# Editing a minibinder against a cyanobacterial transposase

The target is a transposase from Cyanobacteriota.

Target sequence: MRLSELDPLIPLNDLREELLKLPKGYLFYEEELVNFLSRRRWPESDRRIDRTTFWRWRNDNGIERQKVFSRLDLLKLCRICDHYRVDGTRNEYLSIMKQKKELALNR

Starting minibinder, 92 residues: SKDAEEAVSLSSQLIKKYPKHKKELSKAYKLFKRVADSGADDDPSYKKMNEGMEIVYSVIKKVAPSLNVTLGVFDSMSLNDQMELIKEVLNQ

Predicted starting complex, target first:
């Protein structure tokens, strides 16, 4: 499956189901992933996520610098992408991630 | 990089226009200058660019509050959009 063939606005739950059809350990190159995220962020323009923005999205999701990305990495990046598409703030996103981490630790 | 060189130029112009904020803006200028001089395309360079832009935002909030841009909105902007906002501040 190629990300360029998917509707960039595919709902996250449907995207998760499509990704489950891939072989275990399937990886995406950065270029393909950034192209998909850019189309998802600004569906009505040719705007592209710049390198500083992509770094921030990776950093805020704990994703290291890497040449290839997992299905989970893609889903996390889509989540932050969707958050910003609906005018969410970075502080709100980071608060959600901190709350999820604290909940997991406090079980 | 081209973006780092533009950020150097814009921060230098902000220092000239708002000398009251020279101390803060000089911190941002130095970060951008280090990225521009190194030419590196790595995570430390992206981190410096982000930190410099957030310093610039703290000054924009003080000198151009009428633009009504929150930190959350600013952080959601691309680097290019952030630099266009700086140009708007310089032209007010």
């Amino acid at each position: 499956m190629r990300l360029s063939e998917l509707d960039p606005l595919i709902p996250l739950n449907d995207l998760r189901e499509e990704l489950l059809k891939l072989p275990k350990g399937y990886l995406f190159y950065e270029e393909e992933l950034v192209n998909f995220l850019s189309r998802r962020r600004w569906p009505e323009s040719d705007r592209r996520i710049d390198r500083t923005t992509f770094w921030r999205w990776r950093n805020d999701n704990g994703i290291e610098r890497q040449k290839v990305f997992s299905r989970l990495d893609l889903l996390k990046l889509c989540r932050i992408c969707d958050h910003y598409r609906v005018d969410g703030t970075r502080n709100e996103y980071l608060s959600i991630m901190k709350q999820k981490k604290e909940l997991a630790l406090n079980r | 990089s081209k973006d780092a060189e533009e950020a150097v130029s814009l921060s230098s112009q902000l220092i000239k226009k708002y000398p009251k904020h020279k101390k803060e803006l000089s911190k941002a200028y130095k970060l951008f200058k280090r990225v521009a001089d190194s030419g590196a395309d790595d995570d430390p360079s992206y981190k410096k660019m982000n930190e410099g832009m957030e310093i610039v935002y703290s000054v924009i909030k003080k000198v151009a509050p009428s633009l009504n841009v929150t930190l959350g909105v600013f952080d959601s902007m691309s680097l290019n959009d952030q630099m266009e906002l700086i140009k708007e501040v310089l032209n007010q």

All structures here are computed, and every verdict on binding comes from scoring a predicted interface, not from measurement.

## Binder helix 3 and the loop before it

Step 1 makes the edit K47E in binder helix 3, and predicted affinity is far higher. The starting design has no reliable placement on the target, whereas the variant settles with E47 lying against target W55. The edit turns a positive side chain into a negative one, and this face of the target is rich in arginines, so relief of charge repulsion is a likely reason. E47 forms no salt bridge itself, which suggests a broad electrostatic effect. The K47E design becomes the baseline.

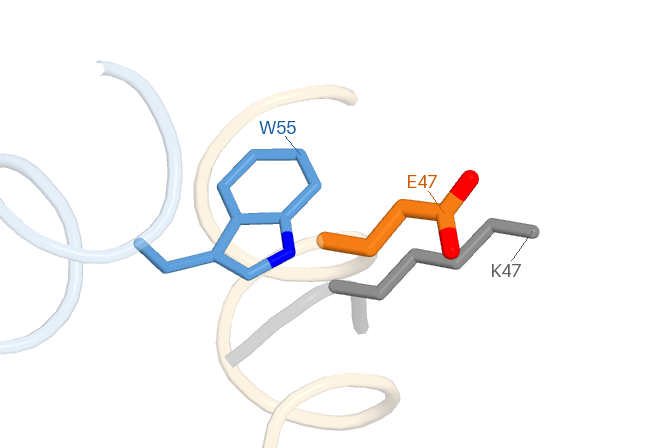
K47E beside target W55, with the old side chain in gray, the new one in orange and the target in blue. Throughout, dashed lines are the polar contacts of just the one model drawn; the text goes by what most predictions agree on, which may be fewer bonds.

Step 2 tries D42Q in the loop leading into helix 3, and the design is predicted to bind far worse. Binder D42 only grazes target R65, yet with glutamine there the complex has no dependable arrangement. So light a contact does not explain so large a loss, although removing negative charge or disturbing the loop may contribute. The baseline keeps D42.

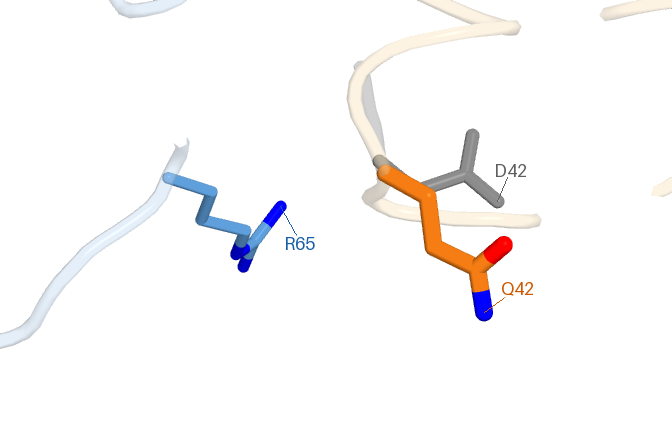
The D42Q edit, shown with target R65.

In step 3, the neighboring loop edit D41W is far inferior by the score. Binder D41 rests against target R51 and forms a salt bridge with it, while its backbone hydrogen-bonds to target R65. The tryptophan variant cannot be placed with confidence. Tryptophan can stack on arginine, but here a bulky, neutral ring appears to be a poor substitute for a compact carboxylate. The edit is dropped.

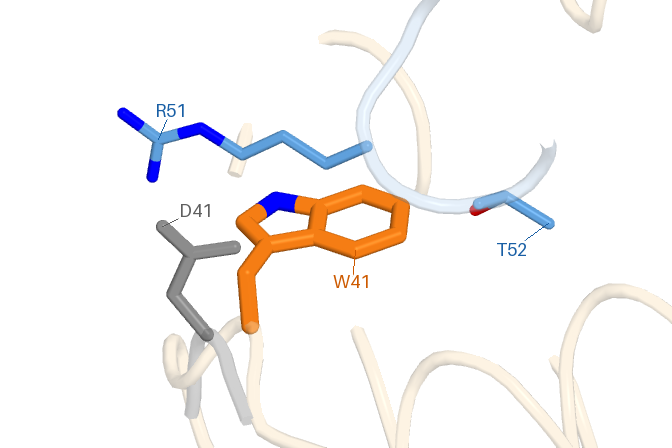
D41W laid onto the baseline pose, with target R51 and T52.

Step 4 returns to the binder's loop position 42 with D42A, which is expected to hurt binding greatly. Alanine brushes target R65 much as aspartate does, so the contacts again leave the result unexplained. Since both a longer and a shorter neutral side chain fare badly, size alone is an unlikely cause. Aspartate may matter for its charge or for the shape it gives the loop, and it stays.

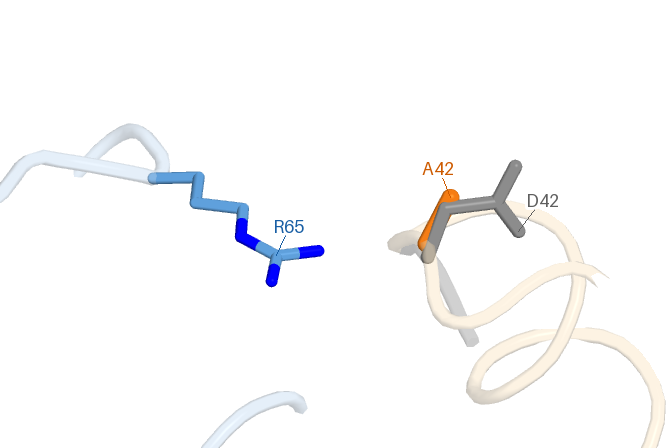
The D42A edit, shown with target R65.

With Y46L in helix 3, step 5 gives a much lower predicted affinity. The ring of binder Y46 lies against target R51, T52 and W55, while the leucine variant finds no well-defined position. Leucine is hydrophobic, but it is shorter and branched, and probably cannot replace a flat aromatic surface between an arginine and a tryptophan. The baseline is unchanged.

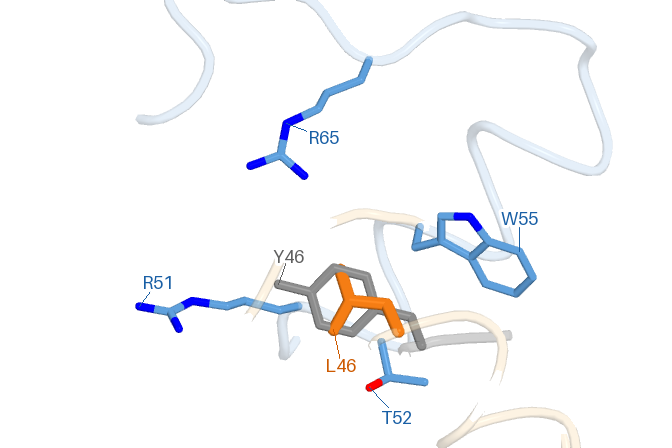
Y46L among target R51, T52, W55 and R65.

Step 6 combines D43E and Y46M in helix 3 with S78T in the loop after helix 4, and the result is predicted to bind far worse. Binder D43 touches target W55 and forms salt bridges with R58 and R65. The longer E43 keeps the W55 contact and the R58 bridge but merely leans on R65. Binder M46 still reaches target R51 and W55, losing the tyrosine's contact with T52. Binder T78 stays against target W42 without the hydrogen bond that serine makes to R47.

Each edit gives something up, and this step cannot show which loss matters. The combination is discarded.

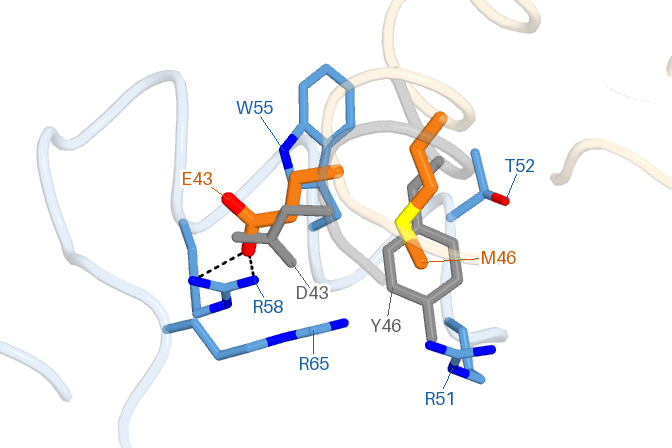
Y46M and D43E, with target R51, T52, W55, R58 and R65.

## Binder position 50, facing target W55 and R56

Step 7 shortens a helix 3 side chain with N50S, and predicted affinity is lower. Binder N50 sits against target W55 and hydrogen-bonds to R56. Serine preserves the W55 contact but not the hydrogen bond. It also offers less surface to the tryptophan, so either thinner packing or the missing bond could be responsible. The baseline retains N50.

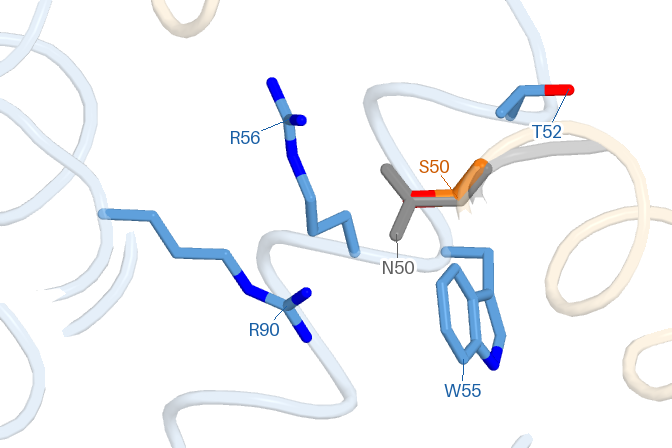
N50S near target T52, W55, R56 and R90.

N50G, in step 8, is far inferior to the baseline by the score. Glycine removes the side chain that meets target W55 and R56, and the binder's placement becomes uncertain. Its flexible backbone also tends to destabilize helices, so the edit may weaken both the contact and the helix that presents it. It is not kept.

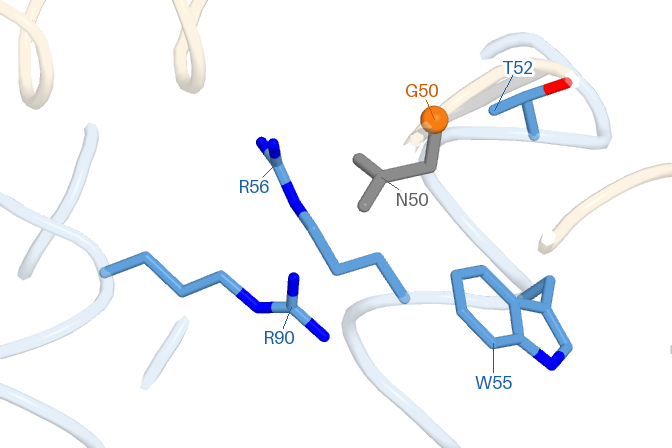
N50G laid onto the baseline pose, with target T52, W55, R56 and R90.

Step 9 tests N50L at the same site, and this design is predicted to bind much worse. Leucine is close to asparagine in shape, but its side chain cannot hydrogen-bond to target R56, and no trustworthy pose remains to show whether it meets W55. Together with serine and glycine, it suggests that the position suits a side chain with some polarity and modest bulk. The baseline still carries only K47E.

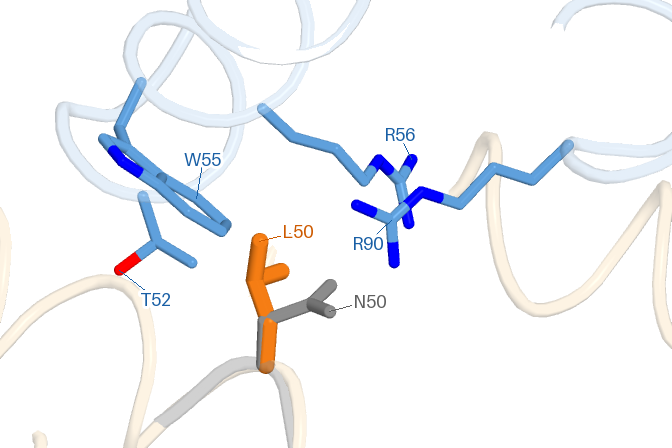
N50L laid onto the baseline pose, with target T52, W55, R56 and R90.

## The end of binder helix 4 and the following loop

In step 10, the loop edit S78R makes predicted affinity far lower. Binder S78 nestles against target W42 and hydrogen-bonds to R47. Arginine touches both residues and gains a hydrogen bond to the backbone of target R48, but it also brings its positive charge close to that of R47. Repulsion plausibly outweighs the gains, a reminder that added contacts need not improve a design. The edit is rejected.

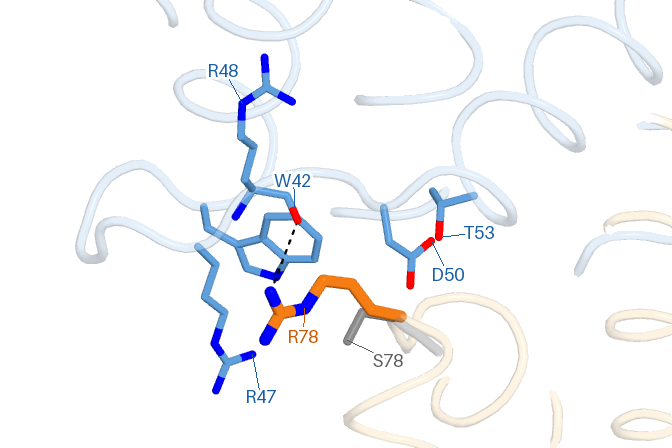
S78R with target W42, R47, R48, D50 and T53.

Step 11, S78K, is expected to hurt binding severely. Where serine has defined contacts with target W42 and R47, lysine leaves the binder without a convincing placement. Like arginine, it is long and positive, so the same charge conflict may apply, though length could matter as much. The baseline stays as it is.

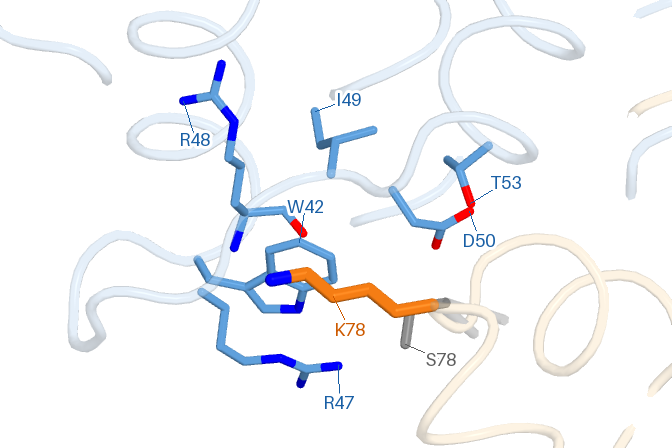
S78K laid onto the baseline pose, with target W42, R47, R48, I49, D50 and T53.

S78Y follows in step 12 and is far inferior by the score. Tyrosine retains a hydroxyl and could in principle stack on target W42, but the model yields no reliable complex to replace serine's contacts with W42 and R47. Because tyrosine is neutral, charge cannot account for all three results at this position. Limited room for a large side chain would fit them all. This edit is also dropped.

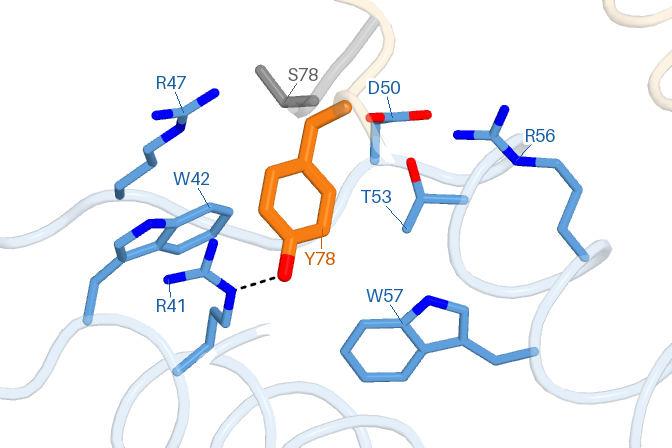
S78Y with nearby target residues, including R41, W42, R47 and W57.

Step 13 places S76Y in helix 4, and the variant is predicted to bind far worse. Binder S76 lies against target Y84 and hydrogen-bonds to its backbone, while its own backbone bonds to target R41. With tyrosine, the pose is no longer well determined. A serine that reaches the target's backbone implies a close approach, where a large ring probably cannot fit. S76 remains in the baseline.

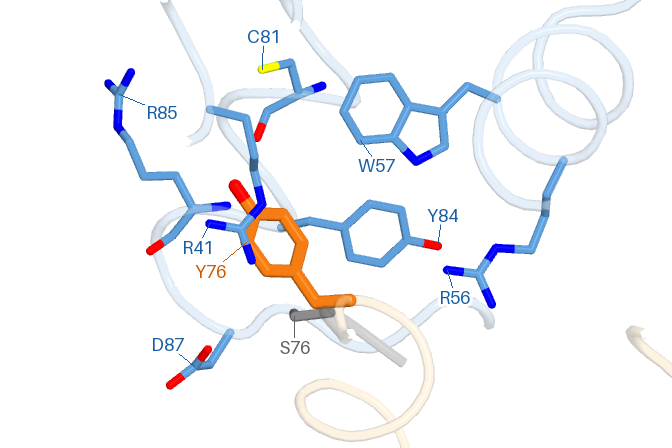
S76Y laid onto the baseline pose, with target residues including R41, W57, C81 and Y84.

## The binder loops facing target R51 and W42

Step 14 removes a loop side chain with D41G, and predicted affinity is much lower. Glycine keeps the backbone hydrogen bond to target R65, but the packing and salt bridge with R51 disappear. Elsewhere, binder S76 loses its hydrogen bond to the backbone of target Y84, hinting that the binder sits differently as a whole. With both tryptophan and glycine faring badly, the charge pair between binder D41 and target R51 looks like an anchor. D41 is retained.

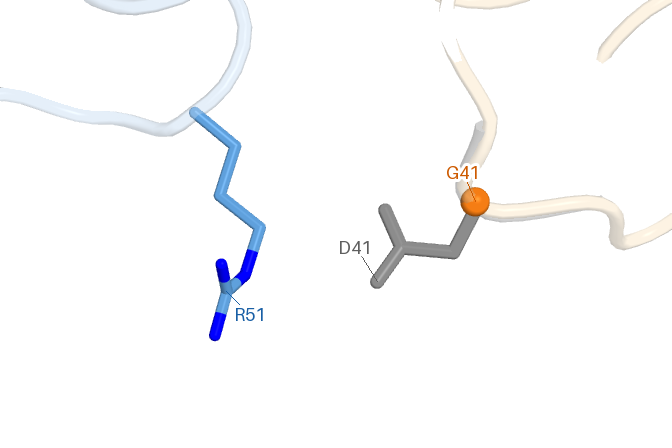
The D41G edit, shown with target R51.

Step 15 makes the loop edit S78T on its own, and the design is predicted to bind better. Threonine keeps the contact with target W42 and gives up serine's hydrogen bond to R47, so the contacts do not explain the gain. Its extra methyl group may fill the space more snugly or restrain the loop, without the bulk of arginine, lysine or tyrosine.

The result also suggests that the loss in step 6 arises from D43E, Y46M or the combination of edits. S78T joins K47E in the baseline.

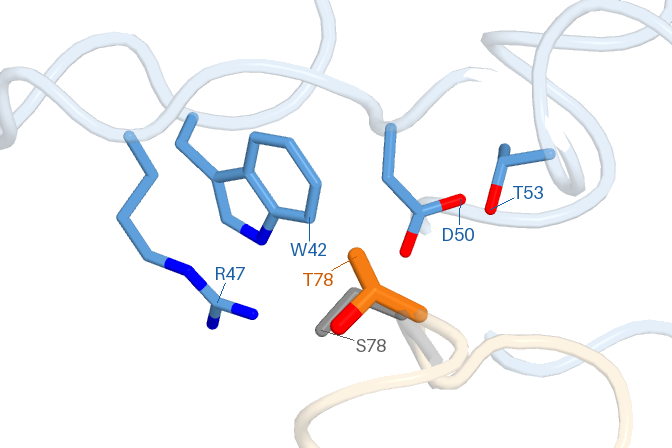
S78T with target W42, R47, D50 and T53.

## Binder helices 3 and 4 near target W55, T89 and R90

Step 16 brings together N50T and E54Q in helix 3 and L71E in helix 4, and the set is superior to the baseline by the score. Binder T50 remains against target W55 without asparagine's hydrogen bond to R56. Binder E54 forms a salt bridge with target R90, whereas Q54 has no lasting contact with the target. Binder E71 rests on target T89, as leucine does. The backbone hydrogen bond from binder D41 to target R65 is also lost.

These contacts offer no clear reason for the improvement, and no single edit can take the credit. E71 may put negative charge in a more useful place, and threonine may supply the polarity and modest bulk that position 50 seems to prefer. The hydrogen bond from that position to target R56 is evidently dispensable in this setting. All three edits are carried forward.

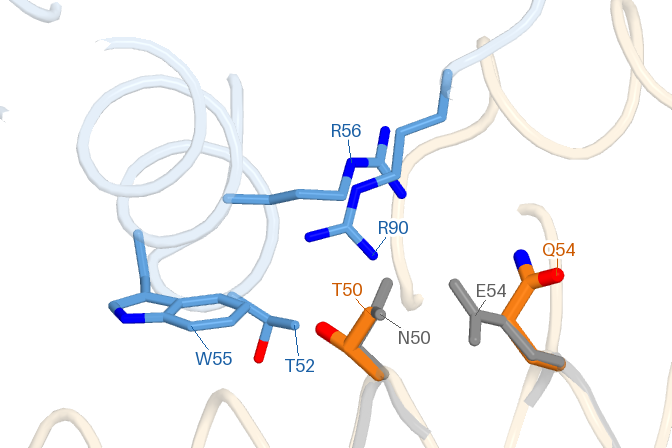
N50T and E54Q, with target T52, W55, R56 and R90.

## The whole interface

The best design overall carries K47E, N50T, E54Q, L71E and S78T. It is predicted to bind far better than the start, and its interface is modelled with confidence.

Final sequence: SKDAEEAVSLSSQLIKKYPKHKKELSKAYKLFKRVADSGADDDPSYEKMTEGMQIVYSVIKKVAPSLNVTEGVFDSMTLNDQMELIKEVLNQ

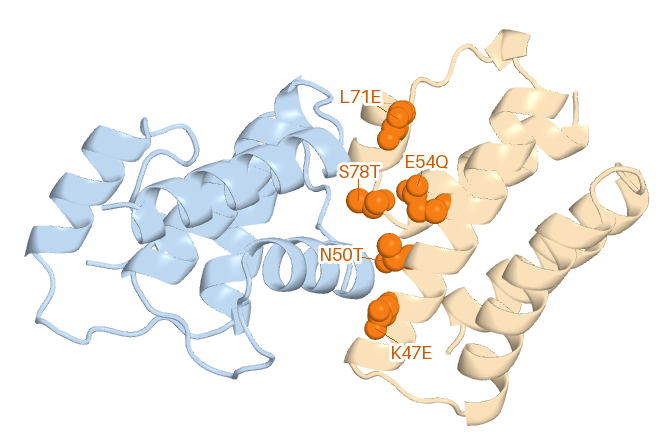
The final complex, with the target in pale blue, the binder in pale orange and the side chains that differ from the start as orange spheres.

The predictions favor a binder that meets this arginine-rich target with acidic side chains. Binder D41 pairs with target R51, D43 with R58 and R65, and D81 in helix 5 with R47. Aspartate is also preferred at binder position 42 despite its light contact. Around target W55, the favored binder residues are D43, an aromatic Y46 that also reaches target R51 and T52, glutamate rather than lysine at 47, and a compact polar residue such as threonine or asparagine at 50.

Along helix 4, binder E71 meets target T89 and V73 meets D87, while binder D75 lies against target T89 and R90, with backbone-mediated hydrogen bonds to R56 and R90. In helix 5, binder L79 touches target T52 and bonds through its backbone to D50. No step varies V73, D75, L79 or D81, so their roles rest on the modelled structure alone. Where the chains appear to approach closely, the predictions favor small hydroxyl side chains: serine at binder position 76 against target Y84, and threonine at 78 against target W42.

The predictions argue against positive charge at binder positions 47 and 78, large side chains at 76 and 78, neutral replacements for D41 or D42, leucine in place of Y46, and glycine, leucine or, less strongly, serine at 50.